Side-chain swaps in an antibody Fv against a DUF6869 domain

The target is a DUF6869 domain-containing protein from the PVC group of bacteria: MENANQIKKVSTLVDAWFAGEHTMFDSCTEEPEIAWQAILEISQRDLTDEQRALLAGGPLETLLSWHGGSFIDRVVDEAKRSPRFRHLLGGVWRQDMPEEIWERIIKLRKDVW

The starting antibody Fv has these variable domains: VH: EVQLVESGGGLVQPGGSLRLSCAASGFPLSLVYMSWVRQAPGKGLEWVSVIDYGGSTSYADSVKGRFTISRHNSKNTLYLQMNSLRAEDTAVYYCARMLLGFDVWGQGTTVTVSS VL: DIVMTQSPSFLSASVGDRVTITCRASQGIFNDLAWYQQKPGKAPKLLIYAASKRLSGVPSRFSGSGSGTEFTLTISSLQPEDFATYYCQQSFDTFLLTFGQGTKLEIK

Backbone model:
């Protein structure tokens, strides 16, 4: 029951994102596990460069800025495993991201890219 | 379809204030970084300010403390409040979308600061 | 601050020539580099992003290369409409974006 509800929430976010709706910021800040799953699913689709930049500079960056401590290990692991996710992560900017989180991303770009 | 239109430029005396507007159409400006970039007569491009997806802002040192970038999401409009204007602020001011670099620019609005 | 230095500041060339403009960053910026074209009285136009990716609609004679601290914009065969001022810009530090000083490309 709870897994089915979460799957529905993720599916709703993914559909809304492709429709151009503004729903993902609140999920990134308030329901980060749901947002993470949506970002993962979107990242595996055949995205245009514009779509990839929108996902990276919006939802993914927001997730890292607000919840980086909880997600940075998973982000690093996914970037090592998935060329598509690695390509997405290259579009994330520092902005107001915590220094320790940003340093992990820079180290990843240096070591794996 | 994707368009940025600046307005609010004009002639103002040193120490004066001016508010620039940038109306966006064809995309929600709240989903991307938005910037102001200026160009003094006969000079190069100078970045002025940015507002990101979450509303965080940053400014060039030359304008910090005097200029304020903001946005009104429901009006899809970006603003630049310019206070304590100086002669060196004379320029064409562009708003620009930051997505794949500055991939969409307005036509610019001219600010002239002169006695 | 990340200082972007373009070379040359002025370039004179003929239609059909191959030209190369260089941009140097004062620190490593990976591939977070864009190239812009600006004609008099007009807004800048994005040509190249991520150091080497051509924006849709930009002619194939424009190419970008480089990473780290040194980048180039190459125009393989100049056309009359390519005479303009060119700027590079780093987006590595989005809280302090900076442009190169510009390269004016003039007809010889």

The site combines helical residues, including Asp49, Glu50, Leu54, Glu61, Ile106 and Arg109, with loop residues His22 and Trp93 to Asp96. Antibody residues are marked HC (heavy chain) or LC (light chain) and numbered sequentially along each chain; unmarked residues are the target's. All structures and binding outcomes here are computed, and none has been tested experimentally. Each variant is built on and compared with the incumbent, the best design so far.

1. Problem: HC Leu100 rests against Asp49 and Glu50, and LC Phe30 against Ile106, Arg109 and Lys110. What does HC L100H + LC F30E do? Solution: It ranks far lower and is dropped. No reliable complex emerges. Both swaps make a hydrophobic side chain polar, which may cost packing, but their effects cannot be separated.

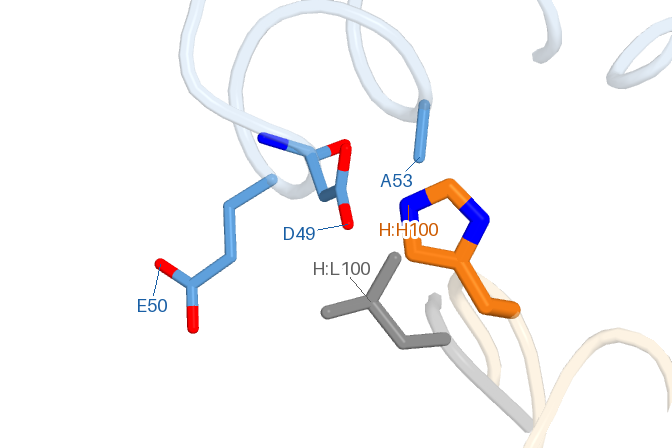
HC L100H overlaid on the incumbent's pose near Asp49, Glu50 and Ala53, with the old side chain gray, the new one orange and target residues blue. The close-ups each come from a single predicted structure, whose polar contacts are dashed; only those that persist from model to model count as bonds in the text.

2. Problem: LC Ser91 only grazes Trp93. How does LC S91D fare? Solution: The ranking is about level, so the incumbent stays. LC Asp91 packs on Trp93 and makes a backbone hydrogen bond to it, while hydrogen bonds elsewhere come and go. A backbone bond needs no carboxylate, so the charge may add little.

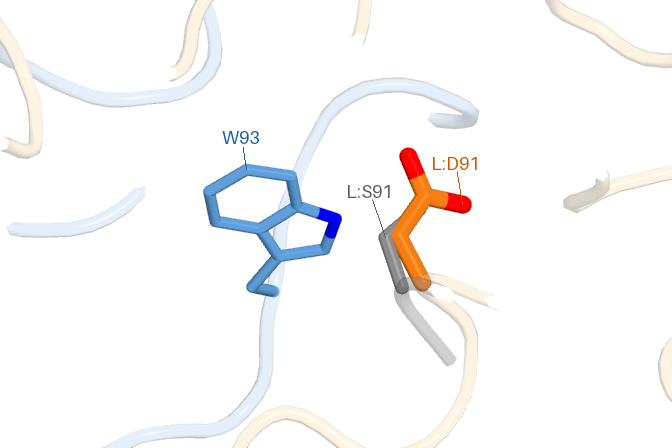
LC S91D beside Trp93.

3. Problem: HC Met98 lies against Trp93, and LC Phe30 covers Ile106, Arg109 and Lys110. What follows from HC M98Q + LC F30D? Solution: A large predicted loss rules it out, and the binding mode is uncertain. An acid might seem to suit arginine and lysine, but their long carbon stems also offer nonpolar surface. Lost packing at either position could be responsible.

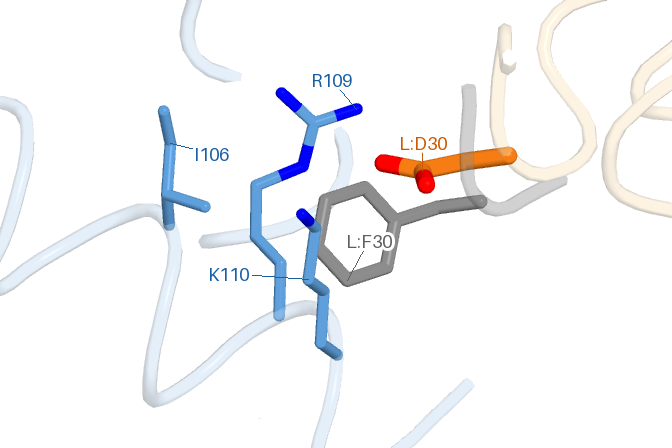
LC F30D with Ile106, Arg109 and Lys110.

4. Problem: HC Asp52 hydrogen-bonds to Gln95 but sits near the like charge of Asp96, to which HC Ser56 hydrogen-bonds. What about HC D52S + HC S56K? Solution: Predicted binding is essentially unchanged, and neither swap is kept. HC Lys56 forms a salt bridge with Asp96, while HC Ser52 hardly reaches Gln95. Better charge matching may be offset by lost contact.

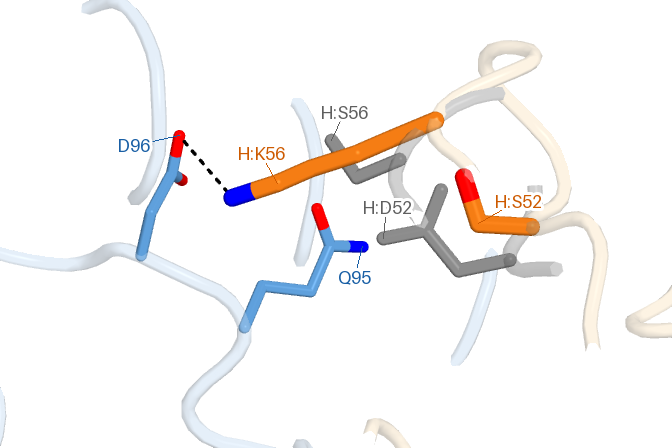
HC D52S + HC S56K with Gln95 and Asp96.

5. Problem: HC Leu31 touches His22, and LC Phe30 lies on Ile106, Arg109 and Lys110. How does HC L31F + LC F30Y compare? Solution: It is expected to be a much weaker binder and is discarded. With no dependable pose, contacts offer no explanation. The new ring could crowd the His22 region, or the added hydroxyl could fit poorly.

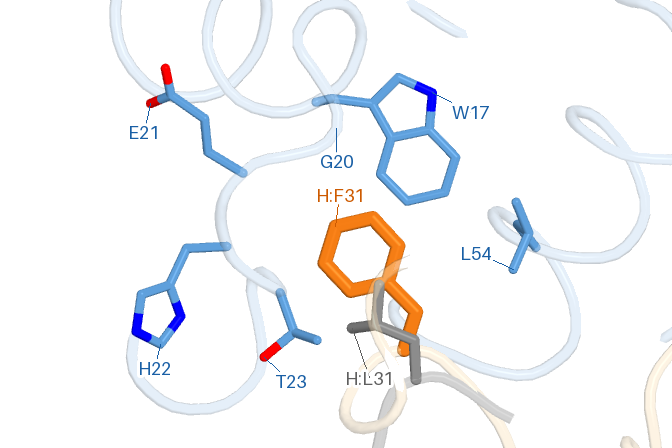
HC L31F near His22, Leu54 and neighboring target residues.

6. Problem: HC Leu31 contacts His22, and HC Met98 contacts Trp93. What comes of HC L31I + HC M98L? Solution: This variant ranks higher and becomes the incumbent. HC Ile31 reaches Leu54 as well as His22, HC Leu98 stays on Trp93, and HC Tyr53 gains a hydrogen bond to the Phe25 backbone. Reshaping these side chains while keeping them hydrophobic plausibly improves the fit, though neither swap is tested alone.

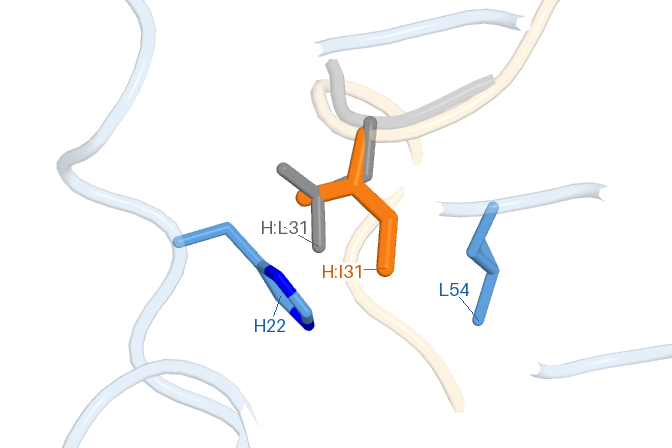
HC L31I with His22 and Leu54.

7. Problem: HC Tyr33 hydrogen-bonds to Glu61 and packs on it and Trp93, while LC framework residue Tyr49 bonds to and packs on Asp49. What is the effect of HC Y33F + LC Y49F? Solution: It ranks about the same, leaving the incumbent in place. Both hydrogen bonds vanish, but HC Phe33 lies against Trp93 and Gln95, and LC Phe49 still meets Asp49. The hydroxyls may be dispensable, or new bonds from HC Ser58 to Gln95 and LC Asn31 to Arg109 may compensate.

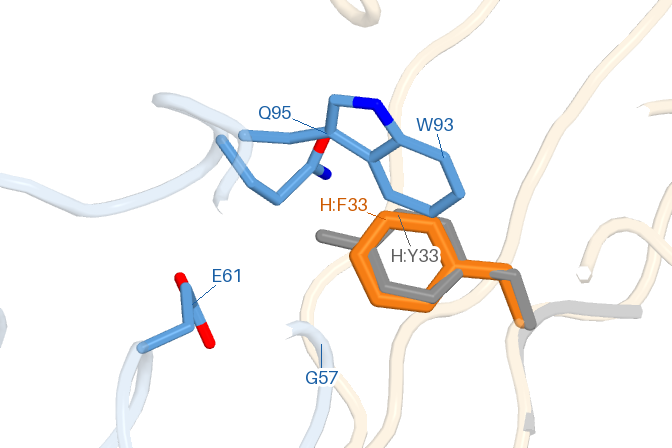
HC Y33F among Gly57, Glu61, Trp93 and Gln95.

8. Problem: HC Tyr33 engages Glu61 and Trp93, and in the incumbent LC Ser91 makes a backbone hydrogen bond to Trp93. Where does HC Y33W + LC S91D land? Solution: It brings a predicted gain, and both swaps are carried forward. HC Trp33 spans Glu61, Trp93 and Gln95 and hydrogen-bonds to the Gly57 backbone. LC Asp91 keeps the existing bond, and new ones form elsewhere to Arg94, Gln95 and Arg109. The broad indole is the likelier contributor, since LC S91D alone changed little, although that was in an earlier background.

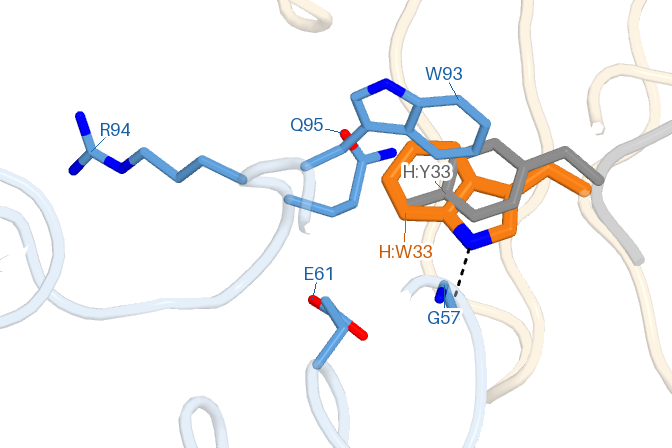
HC Y33W with Gly57, Glu61 and Trp93 to Gln95.

9. Problem: HC Asp52 now packs on Gln95 close to two acids, Glu61 and Asp96. What does HC D52N change? Solution: The variant is predicted to bind better and takes over as incumbent. HC Asn52 retains the Gln95 contact without the negative charge. This probably relieves repulsion while preserving a reach that the shorter serine lacked.

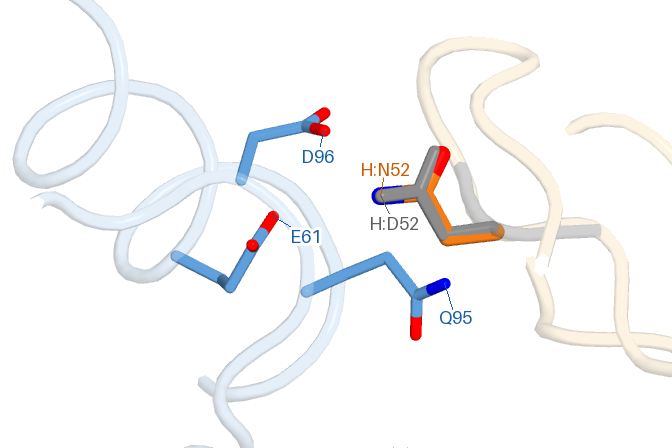
HC D52N with Glu61, Gln95 and Asp96.

10. Problem: LC Thr94 packs on Trp93 and hydrogen-bonds to the Arg94 backbone. How does LC T94P do? Solution: It ranks far worse and is set aside. LC Pro94 still touches Trp93, but the Arg94 bond is gone, as is the one from LC Asn31 to Arg109. Proline cannot donate a hydrogen bond and restricts the backbone, so it may both remove an anchor and reshape CDR-L3.

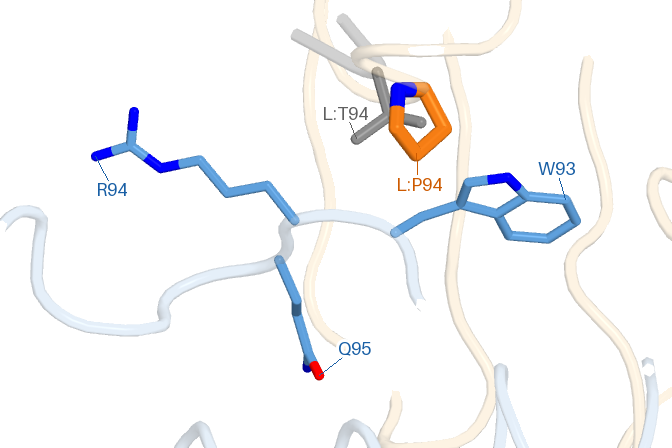
LC T94P beside Trp93, Arg94 and Gln95.

11. Problem: HC Tyr53 bonds to the Phe25 backbone and packs on Phe25, Gly58, Pro59 and Thr62; LC Phe30 covers Ile106, Arg109 and Lys110. What results from HC Y53L + LC F30Y? Solution: The predicted loss is large, so the incumbent stands. The complex cannot be modeled with confidence. Leucine lacks the flat ring and hydroxyl that seem to suit this patch, but LC F30Y also featured in an earlier steep drop and could be the cause.

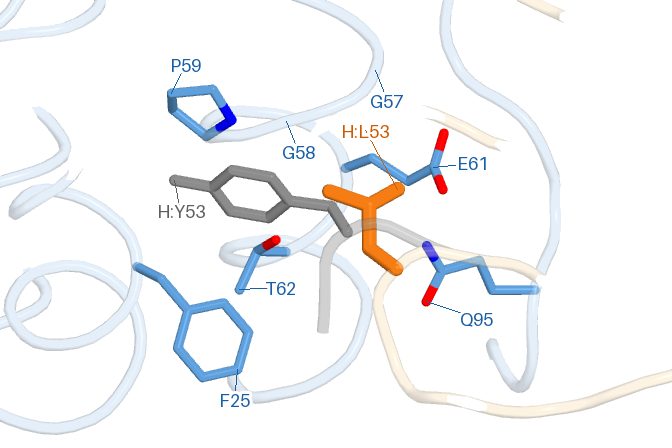
HC Y53L near Phe25, Gly58, Pro59 and Thr62.

12. Problem: LC Phe30 contacts Ile106, Arg109 and Lys110, and LC Thr94 holds Trp93 and the Arg94 backbone. What happens with LC F30I + LC T94P? Solution: The pair is predicted to bind much worse and is not adopted. LC Ile30 keeps Arg109 and Lys110 but misses Ile106, while LC Pro94 again forfeits the Arg94 bond. The proline alone produced a large drop, so the isoleucine's own effect is unclear.

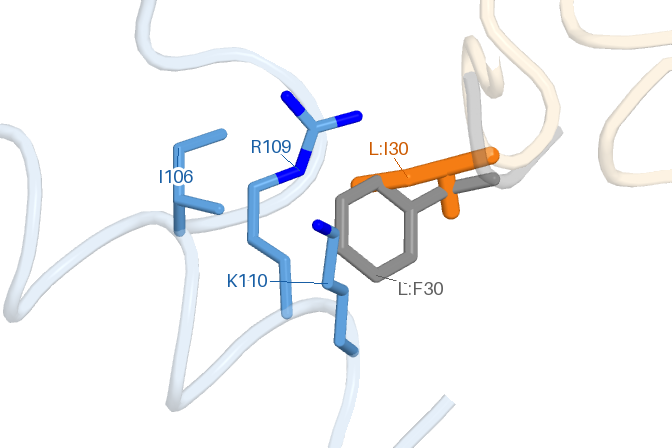
LC F30I with Ile106, Arg109 and Lys110.

13. Problem: HC Ser56 hydrogen-bonds to Asp96, and HC Leu99 sits against Glu50, Ala53 and Leu54. How does HC S56N + HC L99V rank? Solution: Far lower, and the incumbent remains. HC Asn56 keeps the Asp96 bond and adds contact with Gln95. However, HC Val99 no longer reaches Ala53, and HC Ile31 loses Leu54. Looser packing on this helix is a plausible cause, though neither swap is isolated.

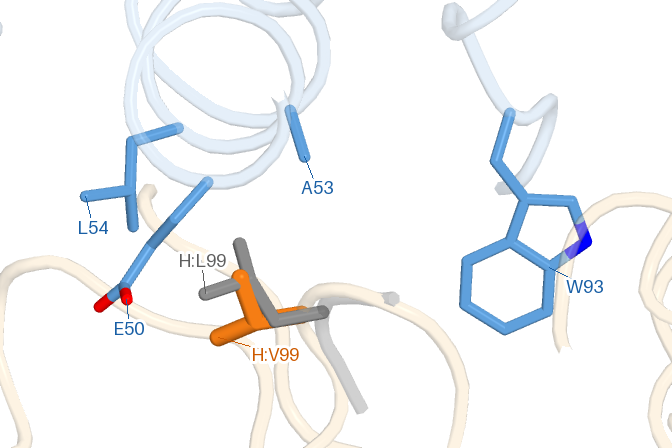
HC L99V with Glu50, Ala53, Leu54 and Trp93.

14. Problem: HC Leu99 packs on Glu50, Ala53 and Leu54, and LC Asp91 makes a backbone bond to Trp93. What does HC L99K + LC D91V yield? Solution: A much weaker binder is expected, and both swaps are dropped. No trustworthy pose is found. Despite nearby Glu50, lysine may put a charge against nonpolar Ala53 and Leu54; the branched valine could also disturb CDR-L3.

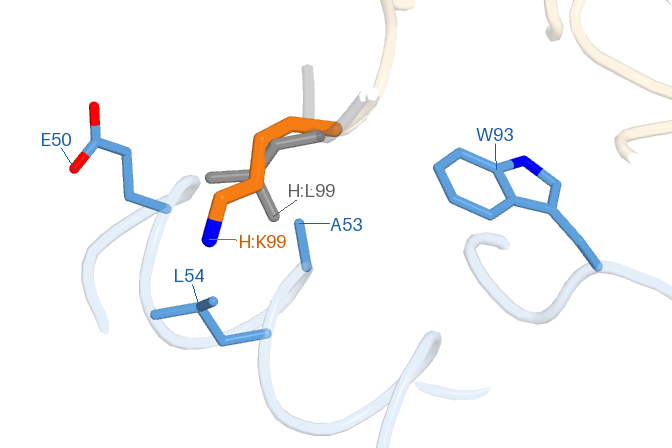
HC L99K overlaid on the incumbent's pose near Glu50, Ala53, Leu54 and Trp93.

15. Problem: HC Ser56 hydrogen-bonds to Asp96. What does HC S56K do on its own? Solution: It ranks worse and is not kept. HC Lys56 touches Asp96 without the salt bridge seen alongside HC Ser52, and LC Thr94 and LC Phe95 lose their contacts with Arg94. Lysine's value seems to depend on its surroundings, and here it gives up a hydrogen bond without securing a charge pair.

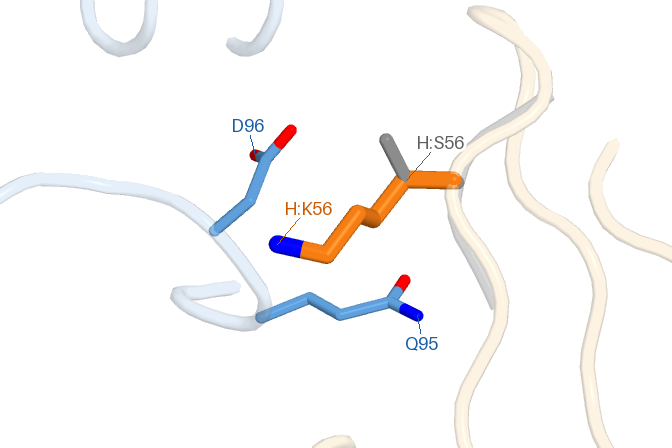
HC S56K with Gln95 and Asp96.

The best design overall is variant 9, carrying HC L31I + HC Y33W + HC D52N + HC M98L + LC S91D. It ranks far higher than the start and has a confidently modeled interface: VH: EVQLVESGGGLVQPGGSLRLSCAASGFPLSIVWMSWVRQAPGKGLEWVSVINYGGSTSYADSVKGRFTISRHNSKNTLYLQMNSLRAEDTAVYYCARLLLGFDVWGQGTTVTVSS VL: DIVMTQSPSFLSASVGDRVTITCRASQGIFNDLAWYQQKPGKAPKLLIYAASKRLSGVPSRFSGSGSGTEFTLTISSLQPEDFATYYCQQDFDTFLLTFGQGTKLEIK

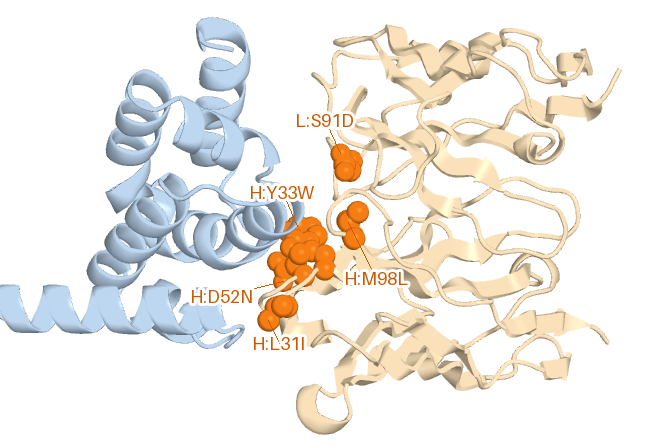
The final complex, with the target pale blue, the antibody pale orange and side chains that differ from the start as orange spheres.

What does this target want from a binder? The predictions favor hydrophobic packing around Leu54 and Trp93, supplied by HC Ile31, HC Leu98 and HC Leu99, with the large ring of HC Trp33 spanning Glu61, Trp93 and Gln95. Along the Trp93 to Asp96 loop they favor neutral polar side chains: HC Asn52 against Gln95, HC Ser56 bonded to Asp96, and LC Thr94 bonded to the Arg94 backbone. LC position 91 accepts serine or aspartate.

The best model also keeps HC Tyr53 on Phe25 and Pro59, HC Leu100 on Asp49 and Glu50, and LC Phe30 across Ile106, Arg109 and Lys110. Salt bridges join HC Arg97 to Glu50, LC Asp32 to Arg109 and LC Lys53 to Asp49, though no variant tests them.

The clearest things to avoid, according to the predictions, are proline at LC 94, an acid at HC 52, and lysine at HC 56 alongside HC Asn52. Every variant that replaces LC Phe30, HC Tyr53, HC Leu99 or HC Leu100 ranks far lower, but always with a second swap, so keeping these residues is prudent rather than proven necessary.